The target is maleate isomerase from Pseudomonadota: MTIHSLHDTTPLLVNREGLSFDIDNGIGTLANLGLLVLRTDQTIEDEFRFALPSSDVALYEARLYSDVEITPANLMKMSDEIPGTVGLLPDVAFDVIGFACTSGSLVIGEDRIAERVHEVLPSVKVTNPVTAVRAAMEALGARRMALLTPYMPEINHSLRASLMARGMDIPVMGSFHEPDDNRVARITPVSIERAILELGSSDECDAVFVSCTSMRVARIVEQVEAKLGKPVTSSNHALAWHMLRLAGYSQPMPGLGQLFTLPGG

The starting binder is a nanobody, numbered sequentially rather than by an antibody scheme: QVQLVQSGGGLVQAGGSLRLSCAASVRDLIIFAMGWYRQAPGKQRELVADILIEGITAYADSGKGRFTISRDNAKNTVYLQMNRLKPEDTAVYYCHAIWNISHQKSAWGQGTQVTVSS

Structure prediction before any mutation:
Amino acid sequence: MTIHSLHDTTPLLVNREGLSFDIDNGIGTLANLGLLVLRTDQTIEDEFRFALPSSDVALYEARLYSDVEITPANLMKMSDEIPGTVGLLPDVAFDVIGFACTSGSLVIGEDRIAERVHEVLPSVKVTNPVTAVRAAMEALGARRMALLTPYMPEINHSLRASLMARGMDIPVMGSFHEPDDNRVARITPVSIERAILELGSSDECDAVFVSCTSMRVARIVEQVEAKLGKPVTSSNHALAWHMLRLAGYSQPMPGLGQLFTLPGG
Amino acid sequence: QVQLVQSGGGLVQAGGSLRLSCAASVRDLIIFAMGWYRQAPGKQRELVADILIEGITAYADSGKGRFTISRDNAKNTVYLQMNRLKPEDTAVYYCHAIWNISHQKSAWGQGTQVTVSS
């Protein structure tokens, strides 16, 4: 006679420990990419989901603390947090680390960012939106850019000056004048396309660069280029392209415009 | 909260000089860019000069060759030296500072009247 309680538990009847298994190379067989993302960015993951080819190129990300006040102490803290943030990435053989912060790249410096990443991953290649767009323009053979931003006018003037100091000629500029980050992330792709066509039609430029990681650009690049007849890229689009090329992934990709048909430098 | 406190300005005869100053309320904030704008009655606010933290400058045509922008990064202070002033330079002059491009963090000074009499 067997007695059972009201909260009967099933006895363990079968247990096969030590089941046999095989091992393969996992995901990321072509490349492992690491992305350091601003805590406030709500767009870059979707842009990269579109721009990256498959799980054969694995993407891993960690969030950087982003303070709106950049003091010498906060800059040192943000710069010092780079190695720690890289350390939050999984223990895989990374090919490329992308630092997805334009303002941080301009203030810390492109070389200094690479130095801080190399403290943890000494052999990894490093890029950021400033390095990436410069490489993209070189690959496209573009020398005079139209700059599209969502920013207020005074922000745009300083951004343009900084980009020009880094070798990018920007005779054409336009902006949506939207100061709210959340609203910037919600600017429609139709509105962005219309602005690119308006600015890019100028005879004074041979390419359009959309400078803001919060703007949704990657999905419309090919159709906008077809209408405009000039190359178009963005902070996210150029960054994704440059990370792929630095990782040795040079296969042309359809649906992502002229830049993604080109090998990197 | 960053506040920009302006000083300088006033009334000057044509051909004269003025120096405008603007200091941020915090000393340890890294300010990417500081600059000067002006607004004459009935006109839109326009760029006069801009200076990046690295010392890179940009000037509007209206003051080119007559105006010099400089900054003291340790004090988070920007200066505008205005020489050979003209009546057309009469305006309220505003300083501006940017400490975060991506999040669009910036501030304006209160404005300083510059009046150039002929």

The site combines helical surface around target S103–V107 and E154–R166 with loops that include D67–T71 and P150–M152. Initially, the binder's CDR1 lies against the E69–T71 stretch, CDR2 follows the helix from S158 to R166, and CDR3 reaches toward V68, Y151 and D181. All structures and outcomes here come from computation, not experiment. Each round edits the incumbent, the best design so far, and is compared with it.

Is I56V+N100K+I101P a gain, a loss or neutral for binding? A large predicted loss. In the incumbent, CDR2's I56 rests on target A165, while in CDR3, N100 skims the target's D67 loop and I101 sits against target Y151, I155 and L159. The variant yields no reliable bound structure. Proline could distort CDR3, but the blame cannot be assigned to one edit.

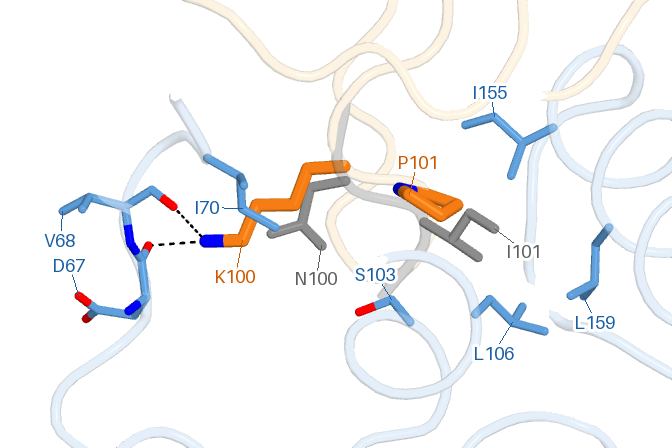
I101P and N100K near target D67, V68, I155 and L159, with old side chains gray, new ones orange and target residues blue. Throughout, dashed lines are the polar contacts of just the one model drawn; some don't hold up in repeat predictions, and the text doesn't count them.

Does I98H+W99L+S102Y, all in CDR3, improve recognition of the target? No, predicted recognition worsens. Before the edits, I98 touches target I155, W99 leans on target E69, and S102 grazes target S103, Y151 and D181. Afterward the binder cannot be placed with confidence, so the cause stays open and the starting design stands.

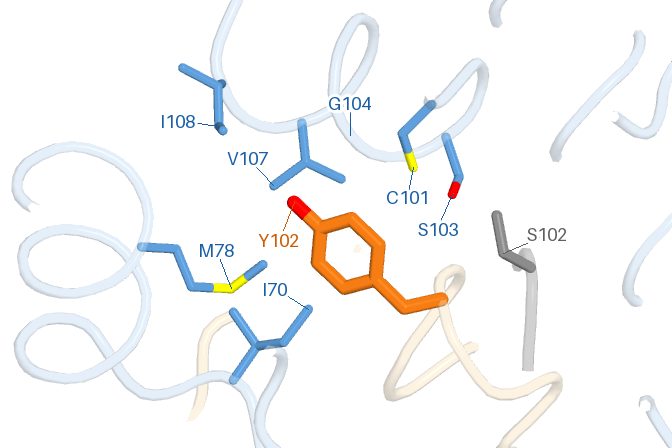
S102Y among target I70, C101, S103 and V107.

What is the binding outcome of F32W? Improved binding, by prediction. In CDR1, phenylalanine touches target L106 and S158; tryptophan keeps S158 and trades L106 for V107 and S162. Its larger ring plausibly spans the space between the two helices better. Although a few contacts elsewhere lapse, including binder D28 with target T71, this variant becomes the incumbent.

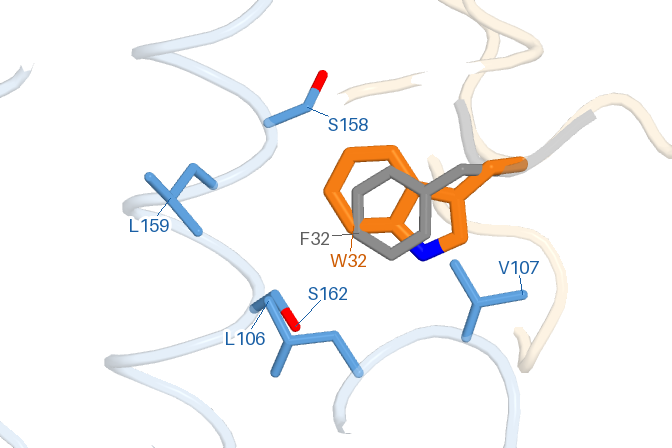
F32W beside target L106, V107, S158 and S162.

Which way does affinity move with H103F? Nowhere much; the predicted affinity stays about level. The CDR3 histidine lies against target V68 and hydrogen-bonds to D181. Phenylalanine gives up that bond but touches D67 as well as V68, perhaps an even exchange. The incumbent keeps histidine.

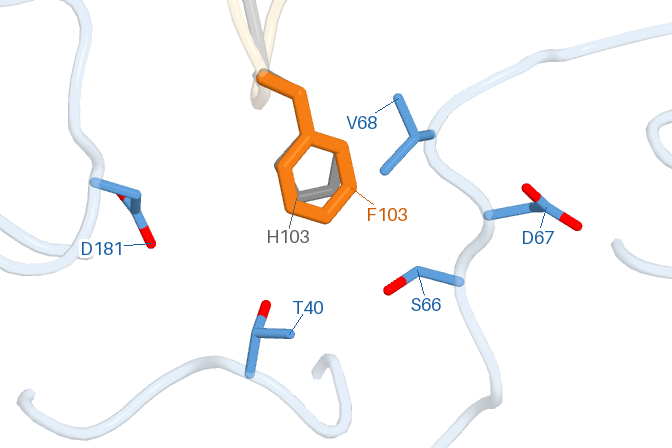
H103F near target D67, V68 and D181.

Is I56E a gain, a loss or neutral? A loss in predicted binding. Glutamate still reaches target A165, but the salt bridge from binder E54 to target R166 disappears. A second acid so close may disturb that pairing, and a charge is a poor partner for alanine's methyl group. The edit is dropped.

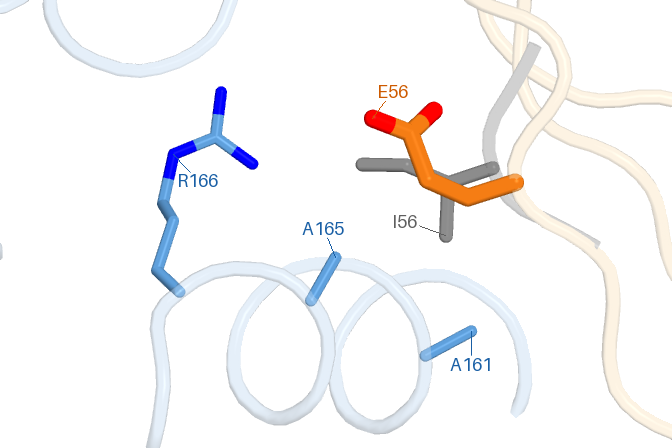
I56E beside target A161, A165 and R166.

Does S106L improve recognition? Yes, modelled recognition improves. This CDR3 serine has no lasting contact with the target, whereas leucine settles against target M152 and I155. Covering those hydrophobic side chains seems to outweigh the lost contact between binder H96 and target E154. The incumbent now carries F32W+S106L.

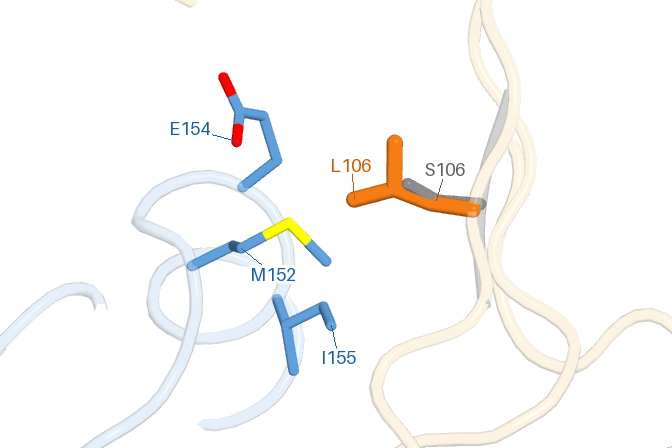
S106L next to target M152, E154 and I155.

How does binding fare with L52N? It is predicted to be severely impaired. The CDR2 leucine rests on target S158 and S162, which asparagine only brushes. Binder W32 also stops packing against both serines, though it gains a hydrogen bond to S158. Polar as they are, these serines appear to favor a snug nonpolar cover here, and L52 stays.

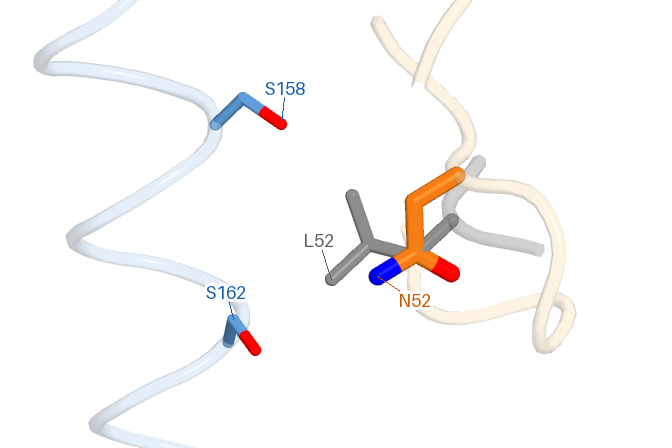
L52N facing target S158 and S162.

In which direction does S102A+H103F+L106N move affinity? Sharply downward, in the prediction. Alanine removes the hydrogen bond that binder S102 makes to target S103 in this incumbent, phenylalanine loses the one to target D181, and asparagine leaves target M152 and scarcely reaches I155. H103F was neutral alone, so suspicion falls on the other edits or on the combination. None is kept.

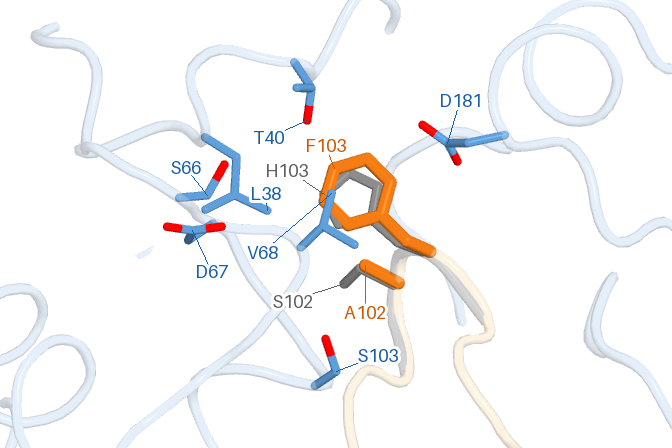
H103F and S102A near target V68, S103 and D181.

Does A33S+D50V+H103R count as a gain, a loss or neutral? A predicted gain. In CDR1, S33 forms a hydrogen bond to target S158 that alanine could not, while CDR2's V50 surrenders the one aspartate made to that residue. R103 replaces histidine's contacts with salt bridges to target D67 and D181, a natural match of charges. Binder W32 and I53 also gain contact with target I70. The edits share the credit, and all join the incumbent.

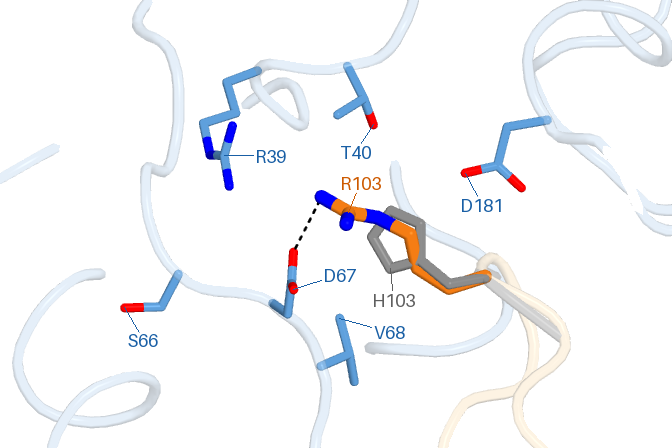
H103R with target D67, V68 and D181.

Is the target better recognized with S102N? No, predicted recognition declines. Serine now only grazes target S103, Y151 and D181, and asparagine makes a hydrogen bond to S103. However, binder W32 loses target I70. The larger side chain may nudge the neighboring loops, costing more than its bond earns, and the incumbent holds.

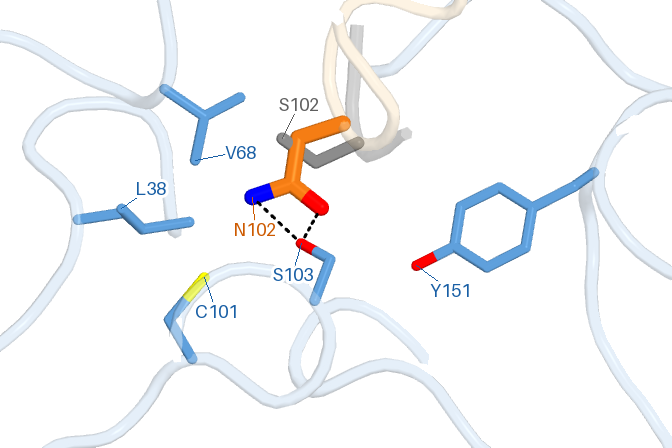
S102N near target V68, S103 and Y151.

What happens to binding with W32Y? It is heavily impaired in the model. Tryptophan touches target I70, V107 and S158; tyrosine keeps only V107 and adds a hydrogen bond to S162. Binder I53 also loses target I70, and binder I101 swaps target Y151 for I155. A hydroxyl apparently cannot make up for the broader ring, so W32 remains.

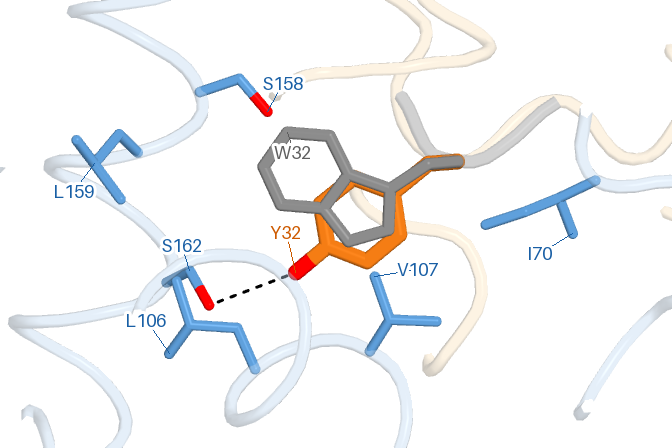
W32Y among target I70, V107, S158 and S162.

Where does N100D take affinity? Downward, as computed. Asparagine lightly touches target D67, V68 and E69, while aspartate holds no steady contact, possibly repelled by the acids in that loop. Binder I30 and W32 also lose target I70, including the backbone hydrogen bond from I30. The edit is set aside.

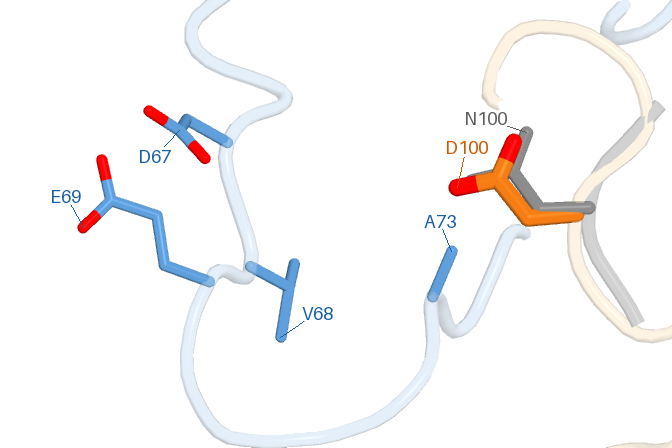
N100D beside target D67, V68 and E69.

Is W32F+N100D+S102A a gain, a loss or neutral? A large loss in expected binding. Phenylalanine touches target V107, S158 and S162 but misses I70, aspartate again sits clear of the target, and alanine makes the same glancing contacts as serine. Binder I30 and I53 let go of target I70 too. Earlier rounds count against both F32 and D100, though their shares here are unknown. The incumbent is unchanged.

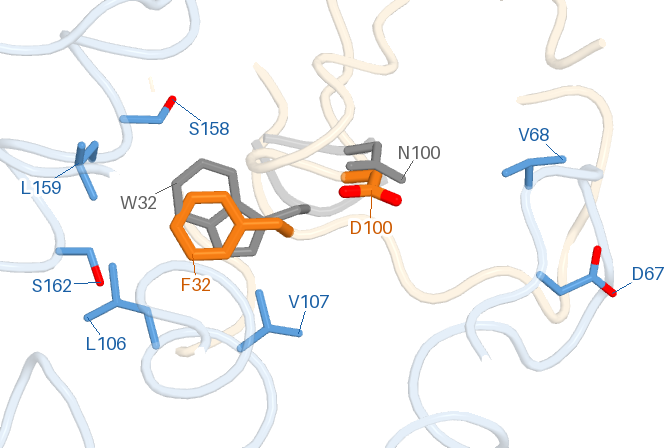
W32F and N100D near target D67, V68, V107 and S158.

Does N100Y bring better recognition? No, it is predicted to be far worse. Tyrosine packs against target V68, where asparagine makes only light contact, yet binder W32 and I53 lose target I70, and binder L106 loses target M152. With aspartate also doing poorly, the inference is that this position shapes how its neighbors sit and is sensitive to both bulk and negative charge. N100 stays.

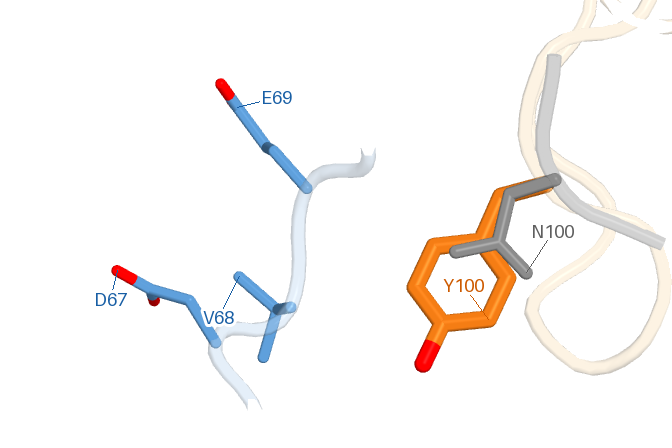
N100Y against target D67, V68 and E69.

What does L29E+S33T+I98L do to binding? It greatly impairs predicted binding. In CDR1, glutamate abandons leucine's contact with target E69, perhaps through repulsion, while threonine keeps the hydrogen bond to target S158. L98 touches target I155 as isoleucine did. The whole binder shifts, and its I30 and W32 lose target I70. No edit is isolated, and none is carried forward.

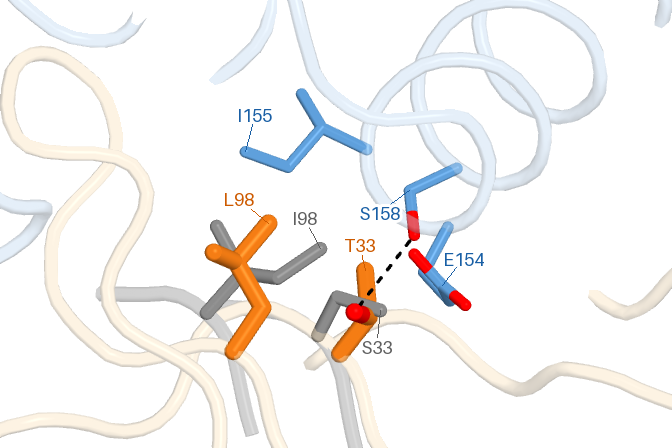
I98L and S33T near target E154, I155 and S158.

The best design overall carries F32W+A33S+D50V+H103R+S106L. It is predicted to bind far better than the start, with a confidently modelled interface: QVQLVQSGGGLVQAGGSLRLSCAASVRDLIIWSMGWYRQAPGKQRELVAVILIEGITAYADSGKGRFTISRDNAKNTVYLQMNRLKPEDTAVYYCHAIWNISRQKLAWGQGTQVTVSS

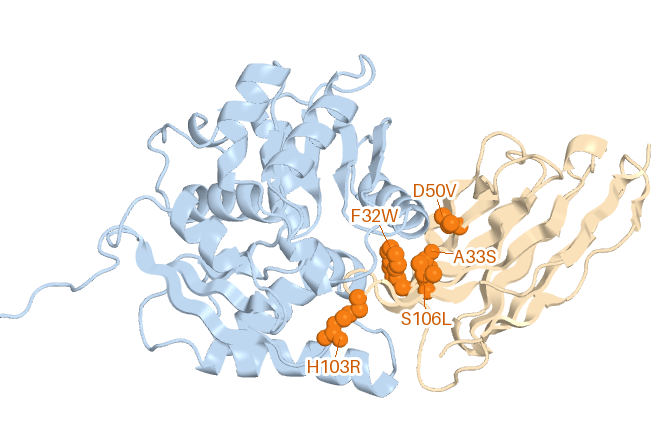
The final complex, with the target pale blue, the binder pale orange and side chains that differ from the start as orange spheres.

The predictions favor broad nonpolar side chains at key binder positions: tryptophan at 32 spanning target I70, V107 and S158, leucine at 52 over target S158 and S162, and leucine at 106 on target M152 and I155. Isoleucine is preferred to glutamate at 56, beside target A165. Target I70 deserves particular care, since many weaker variants lose it, and binder I30 holds it through a backbone hydrogen bond.

Among polar contacts, the favored design pairs binder R103 with target D67 and D181, E54 with target R166, and S33 with target S158, though R103 and S33 were tested only together with V50. Binder Q104, never edited, bonds to the backbone of target M152 and E178. The predictions favor keeping asparagine at binder position 100 and serine at 102. They discourage smaller rings at 32, new acids at 56 or beside the target's D67–E69 loop, and adding a hydrogen bond at the expense of existing packing.